Researcher: A tryptophan on a strand, with a pair of phenylalanines on a nearby helix, marks this site on a DUF4123 domain-containing protein from Rhodospirillales.

The target sequence is MPAPPTTVGEARLALVLFSGEADMKWLRILKPGFRHCFTAIESGPRWIIYNPLSHQTEIIVIEPDDFFRLVDGYKKQGLRMVSWVTKSAPLNPAPWAPYTCVEAIKRVLGIHAYRVATPWNLYNFLKKYND

The starting minibinder, 87 residues long, is QISIRNFFKLLFFFSQIDEDGNYTASSSGLKRLLRIAKRNGLTASEEEGEEILEEQIEMLREQGLSERQIEDAKKYMEKMIDFLMDQ

Computed backbone of the complex, before any changes:
Amino acid sequence: MPAPPTTVGEARLALVLFSGEADMKWLRILKPGFRHCFTAIESGPRWIIYNPLSHQTEIIVIEPDDFFRLVDGYKKQGLRMVSWVTKSAPLNPAPWAPYTCVEAIKRVLGIHAYRVATPWNLYNFLKKYND
Amino acid sequence: QISIRNFFKLLFFFSQIDEDGNYTASSSGLKRLLRIAKRNGLTASEEEGEEILEEQIEMLREQGLSERQIEDAKKYMEKMIDFLMDQ
């Protein structure tokens, strides 16, 4: 068995998912289909679903054989998806702001773009700056 | 442990098709995939590589990729198969 990983800060594959479901009424002003975001982060052969909901955060470990079945399920539900490779965490702390799903996902992805505040902004940012 | 088939599914899932329809691979994503393959001791024989190549090309056709896109993907897969055979 390999030693515990020393991979803190190591770049990882990510799949960022966008949903039209909203936990709060005021989120209905957001672009349809882009009212919530969450991510699947690669961790060796496994995947971790990180889903910051308004009342709880889901963290679910997915075995590699199950990942594409899960992705196909999300596609059938109409969720939009963007791939990403995580970046090093920003050096500066994030400014004070309400902690939304977008703020949570930006921190997971290593994105320090302060003007990215909504899931639609995040979707467009990821599409534009994907390498 | 990741299988060779799942490795190629990841390879294509995290590769991009640009606005012109050209098949492109992210350099940082490719680096990560190669590291995953190395850490998991993923290897292939020549026979396994040919079998996987054929299977993946057929899956890409079923997804509706053009023959140009499939040709680009084939070259990309051949390089990855060579990497796995040398590992």
């Amino acid at each position: 068995m390999p030693a515990p990983p020393t991979t803190v800060g190591e770049a990882r594959l990510a799949l960022v998912l966008f949903s039209g479901e909203a936990d709060m009424k005021w989120l209905r002003i957001l672009k349809p289909g882009f009212r919530h975001c969450f991510t699947a982060i690669e961790s060796g052969p496994r995947w971790i679903i990180y889903n910051p909901l308004s009342h709880q955060t889901e963290i679910i470990v997915i075995e590699p054989d199950d990942f594409f079945r899960l992705v196909d399920g999300y596609k059938k539900q109409g969720l939009r998806m963007v791939s990403w490779v995580t970046k090093s965490a920003p050096l500066n702390p994030a400014p004070w702001a309400p902690y939304t799903c977008v703020e949570a996902i930006k921190r997971v992805l290593g994105i320090h773009a302060y003007r990215v505040a909504t899931p639609w902004n995040l979707y467009n940012f990821l599409k534009k700056y994907n390498d | 442990q990741i299988s060779i088939r799942n490795f190629f599914k990841l390879l294509f899932f995290f590769s991009q098709i640009d606005e012109d329809g050209n098949y492109t691979a992210s350099s940082s994503g490719l680096k990560r995939l190669l590291r995953i393959a190395k850490r998991n001791g993923l290897t292939a024989s020549e026979e396994e590589g040919e079998e996987i190549l054929e299977e993946q090309i057929e899956m890409l056709r079923e997804q509706g990729l053009s023959e140009r896109q499939i040709e680009d993907a084939k070259k990309y897969m051949e390089k990855m198969i060579d990497f796995l055979m040398d590992q």

How do they meet?

Modeller: Every structure and outcome here is computed rather than measured. The binder's first helix lays Leu10, Phe13 and Phe14 on a hydrophobic patch around target Trp47, Phe67 and Phe68. Its second helix crosses target Leu13 and Val85 and reaches the acidic Glu10, Glu42 and Asp131.

Researcher: The first trial puts glutamate in place of Lys9 and histidine in place of Leu10, in the binder's first helix. What happens?

Modeller: The design is far less likely to bind, by the model. Lys9 originally rests on target Phe68, and Leu10 on Trp47, Phe67 and Phe68, but the variant has no reliable placement. More polar side chains probably suit this aromatic patch poorly, though neither mutation is isolated.

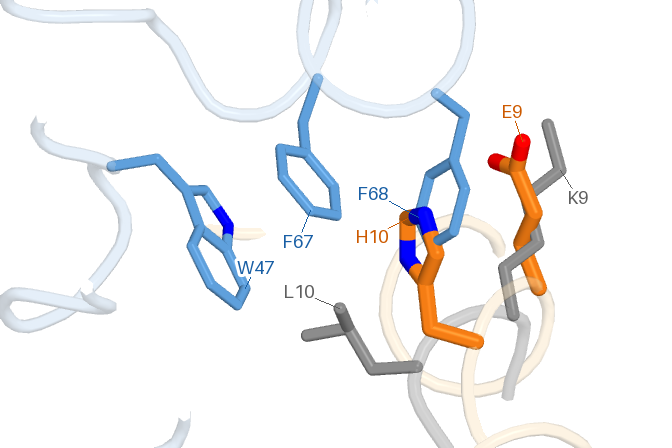
Glutamate in place of Lys9 and histidine in place of Leu10, overlaid on the earlier pose, with old side chains gray, new ones orange and target Trp47, Phe67 and Phe68 blue. Each close-up shows one of several predicted models, with close polar atoms joined by dashes; the text goes by what most predictions agree on, which may be fewer bonds.

Researcher: What about arginine in place of Ser26, in the loop before the second helix?

Modeller: Predicted binding becomes far less likely. Ser26 hydrogen-bonds to target Asp131. Arginine might seem a natural partner for that acid, but the model cannot dock the variant with confidence, and the contacts leave the cause unclear.

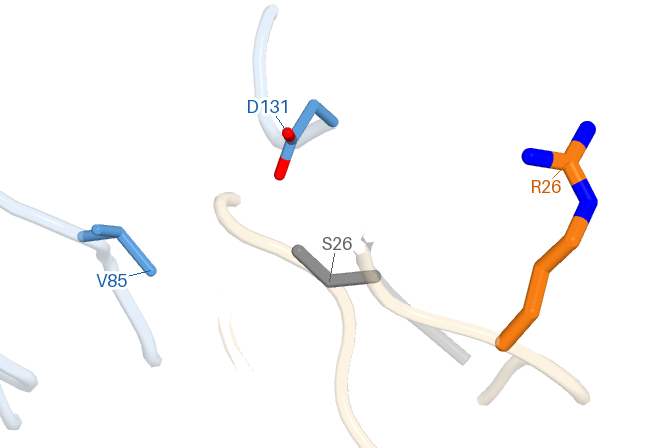
Arginine in place of Ser26, overlaid on the earlier pose beside target Val85 and Asp131.

Researcher: And glutamate in place of both Arg35 and Arg39, in the second helix?

Modeller: That design is about as likely to bind, by the model, so the start remains the running best. Arg35 grazes target Glu10 and Arg39 forms a salt bridge with it, whereas neither glutamate keeps a steady contact. Binder Arg32 also loses its bridge to Glu10, suggesting that pairing with this acid is dispensable.

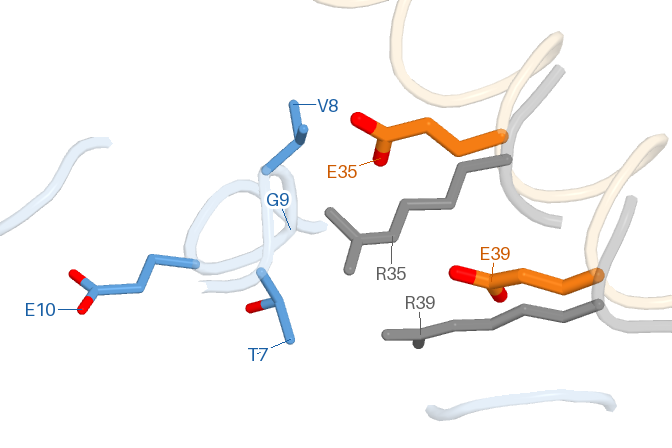
Glutamate in place of Arg35 and Arg39, with target Thr7 through Glu10.

Researcher: Suppose the binder has aspartate in place of both Leu10 and Arg32?

Modeller: It is far less likely to bind, by the model, and has no dependable pose. Leu10 normally covers the aromatic patch, while Arg32 bridges to target Glu10 and Glu42 and hydrogen-bonds to the Ala11 backbone. Burying a charge or setting acid against acid could each be responsible.

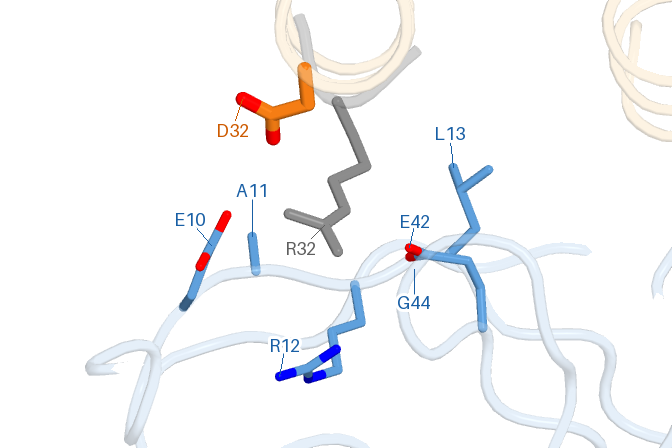
Aspartate in place of Arg32, overlaid on the earlier pose near target Glu10, Ala11 and Glu42.

Researcher: How does lysine in place of Phe13, in the first helix, fare?

Modeller: The model rates binding far less likely and leaves the pose uncertain. Phe13 lies against target Leu15, Phe68 and Val71, a greasy surface that probably cannot compensate a charged group for losing its water.

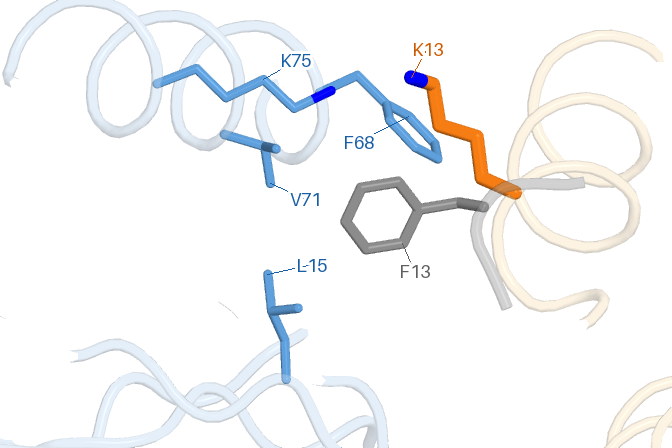
Lysine in place of Phe13, overlaid on the earlier pose near target Leu15, Phe68 and Val71.

Researcher: What does glycine in place of Ser27 do, at the start of the second helix?

Modeller: It makes the design less likely to bind, by the model. Ser27 only brushes target Asp131, and the variant has no trustworthy pose. Glycine's flexibility may loosen the helix, but the contacts don't establish that.

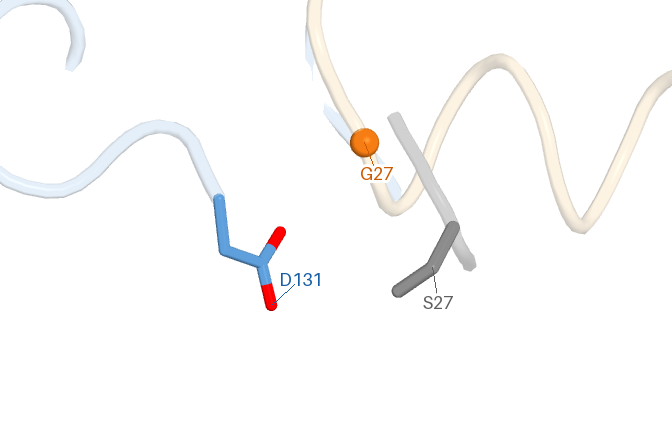
Glycine in place of Ser27, with target Asp131.

Researcher: Further along that helix, what about leucine in place of Arg35?

Modeller: Binding is far less likely in the prediction, with no clear docking. Arg35 hardly reaches target Glu10, and glutamate is tolerated here in the earlier paired trial, so the contacts don't explain this result.

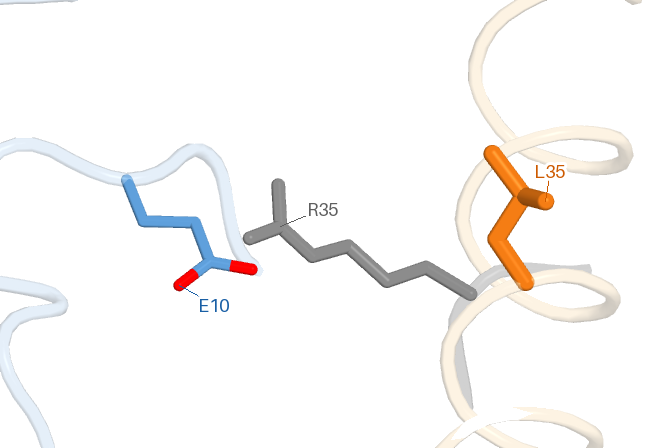
Leucine in place of Arg35, overlaid on the earlier pose near target Glu10.

Researcher: And glutamate in place of Lys9 with alanine in place of Ser28, one in each helix?

Modeller: By the model, this variant is far less likely to bind, and its placement is unresolved. Lys9 leans on target Phe68, while Ser28 touches target Val85 and hydrogen-bonds to Asp131. Losing the hydroxyl may matter, as may bringing an acid near target Asp65, but the effects can't be separated.

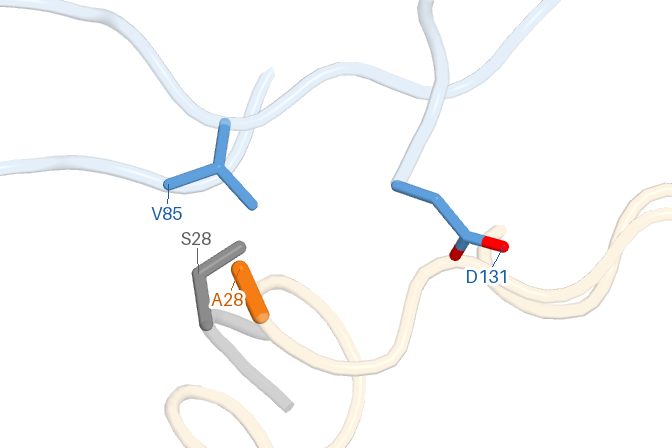
Alanine in place of Ser28, with target Val85 and Asp131.

Researcher: What comes of isoleucine in place of Gly29, in the second helix?

Modeller: The design is more likely to bind, by the model, and becomes the running best. Glycine scarcely meets target Leu13 and Val85, whereas isoleucine nestles against both. Filling that hydrophobic gap apparently outweighs the loss of binder Ser26's hydrogen bond to target Asp131.

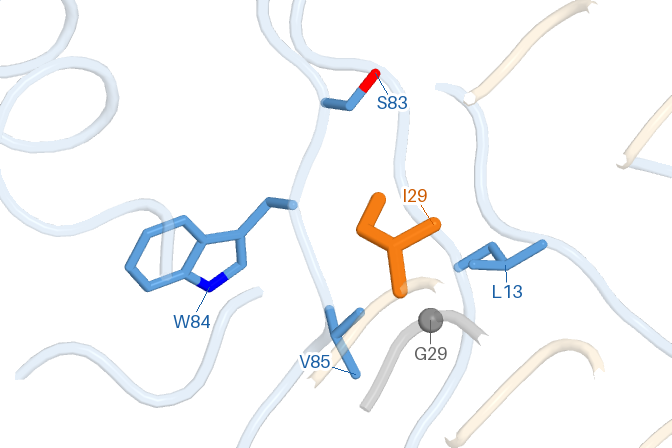
Isoleucine in place of Gly29, with target Leu13, Ser83, Trp84 and Val85.

Researcher: With Ile29 kept, what about valine in place of Phe13 and tyrosine in place of Ser26?

Modeller: Predicted binding is more likely again, and both mutations carry forward. Val13 keeps target Phe68 and Val71 and trades Leu15 for Phe67, while binder Phe14 picks up target Ala14 and Leu15. Tyr26 extends the loop's contact from target Asp131 to Asn130 as well. Either a snugger helix or the broader ring could account for the gain.

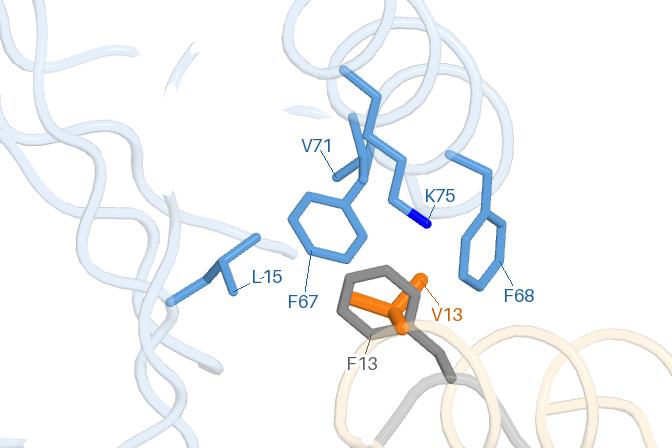
Valine in place of Phe13, with target Leu15, Phe67, Phe68 and Val71.

Researcher: How about glutamine in place of Asn6, in the first helix, and lysine in place of Ser27?

Modeller: Together they make binding more likely, by the model, and both join the running best. Asn6 at this stage touches target Phe68; the longer glutamine also hydrogen-bonds to Asp65. Lys27 retains serine's backbone hydrogen bond with target Asp131 and adds packing there, and binder Ile2 meets target Pro45. Neither mutation can take sole credit.

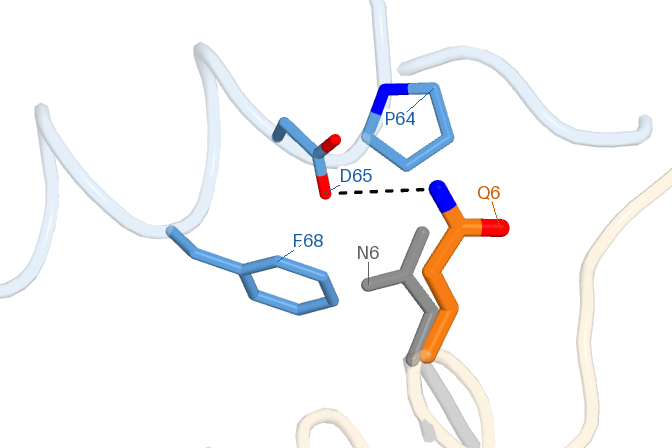
Glutamine in place of Asn6, with target Pro64, Asp65 and Phe68.

Researcher: What happens with arginine in place of Lys9?

Modeller: The modelled likelihood of binding is essentially unchanged, so lysine stays. Both long, positive side chains rest on target Phe68 and seem to do the same job.

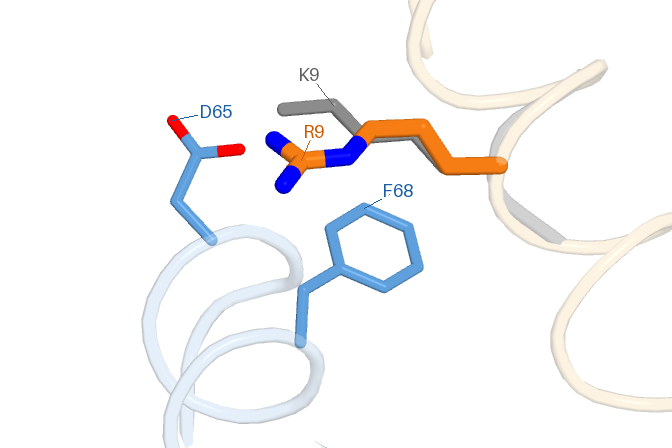
Arginine in place of Lys9, with target Asp65 and Phe68.

Researcher: And tyrosine in place of Lys9 with leucine in place of Ser28?

Modeller: This design is less likely to bind, by the model, and is dropped. Tyr9 still meets target Phe68. Leu28 keeps target Val85 but exchanges serine's side-chain hydrogen bond to Asp131 for packing and a backbone bond. Binder Val13 loses target Phe67 and Phe68, and Phe14 loses Phe67, so added bulk at either position may unseat the first helix.

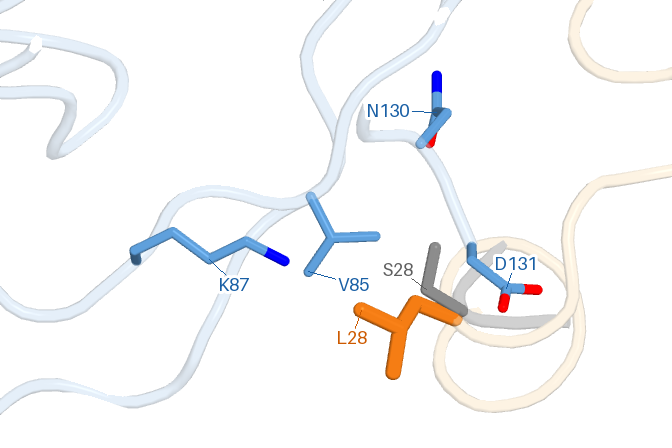
Leucine in place of Ser28, with target Val85, Asn130 and Asp131.

Researcher: What about phenylalanine in place of Lys9 and tryptophan in place of Arg32?

Modeller: The model finds binding far less likely and offers no convincing pose. Lys9 ordinarily touches target Phe68, and Arg32 fits among target Glu10, Ala11, Leu13 and Glu42. A rigid tryptophan might not fit there, though phenylalanine could also contribute.

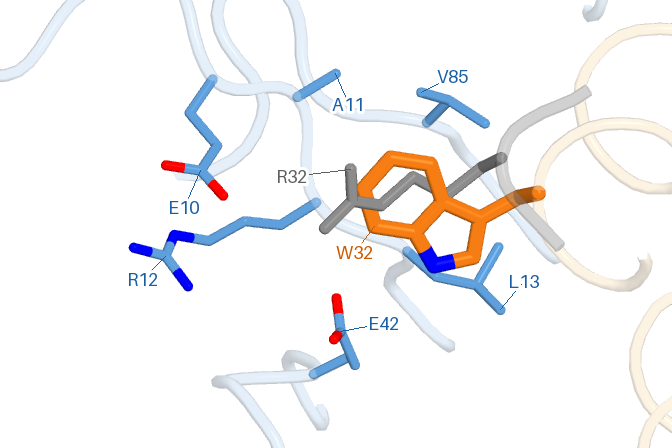
Tryptophan in place of Arg32, with target Glu10, Ala11, Leu13 and Glu42.

Researcher: How does tyrosine in place of Phe14, in the first helix, compare?

Modeller: It is about equally likely to bind, by the model, so phenylalanine remains. The ring keeps target Leu13, Ala14, Leu15, Phe67 and Ser83, while packing against Trp47 gives way to a hydrogen bond. The pocket seems to accept a hydroxyl without rewarding it.

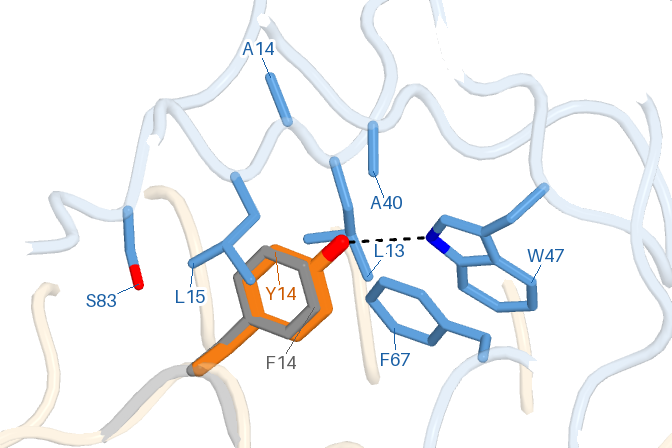
Tyrosine in place of Phe14, with target Leu13, Leu15, Trp47, Phe67 and Ser83.

Researcher: And isoleucine in place of Leu10 with methionine in place of Arg32?

Modeller: The predicted chance of binding holds about level, and neither is adopted. Ile10 covers target Trp47 and Phe68 as leucine does. Met32 gives up arginine's salt bridges and hydrogen bond but lies along target Ala11, Arg12, Leu13 and Val85, while binder Arg39 gains a bridge to target Glu42. Flexible packing and that new bridge may compensate.

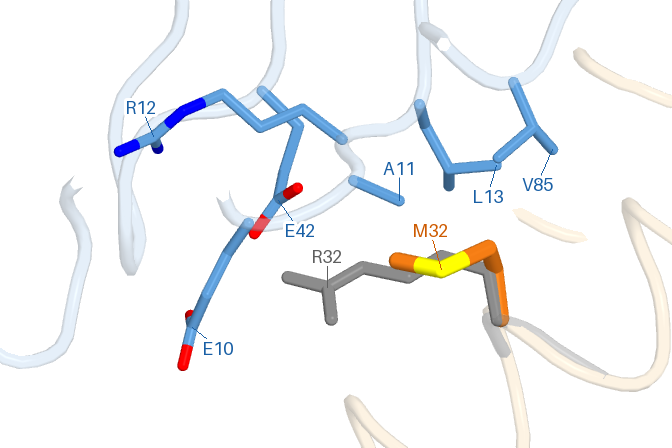
Methionine in place of Arg32, with target Ala11, Arg12, Leu13 and Val85.

Researcher: Which design is best overall?

Modeller: The one carrying Gln6, Val13, Tyr26, Lys27 and Ile29. It is far more likely to bind than the start, by the model, and its interface is confidently predicted.

Its sequence is QISIRQFFKLLFVFSQIDEDGNYTAYKSILKRLLRIAKRNGLTASEEEGEEILEEQIEMLREQGLSERQIEDAKKYMEKMIDFLMDQ

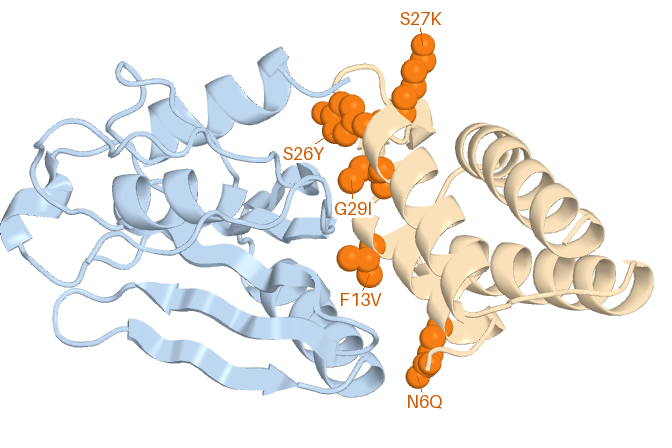
The whole final complex, with the target pale blue, the binder pale orange and side chains that differ from the start as orange spheres.

Researcher: What does this target want from a binder?

Modeller: The predictions favor a hydrophobic face against target Trp47, Phe67 and Phe68: leucine or isoleucine at binder position 10, a nonpolar residue at 13 and an aromatic ring at 14. Isoleucine at 29, covering target Leu13 and Val85, is the only gain traced to a single mutation.

Around that core, they favor a long positive side chain at binder position 9, serine at 28 and a flexible arginine or methionine at 32. Gln6 facing target Asp65, and Tyr26 and Lys27 beside target Asp131, are supported only by paired mutations. Salt bridges to target Glu10 appear optional.

The predictions disfavor lysine at binder position 13, arginine at 26, glycine at 27 and leucine at 35. Less certainly, since the evidence comes from pairs, they argue against polar residues at 10, acidic or aromatic ones at 9 and 32, and losing the hydroxyl at 28.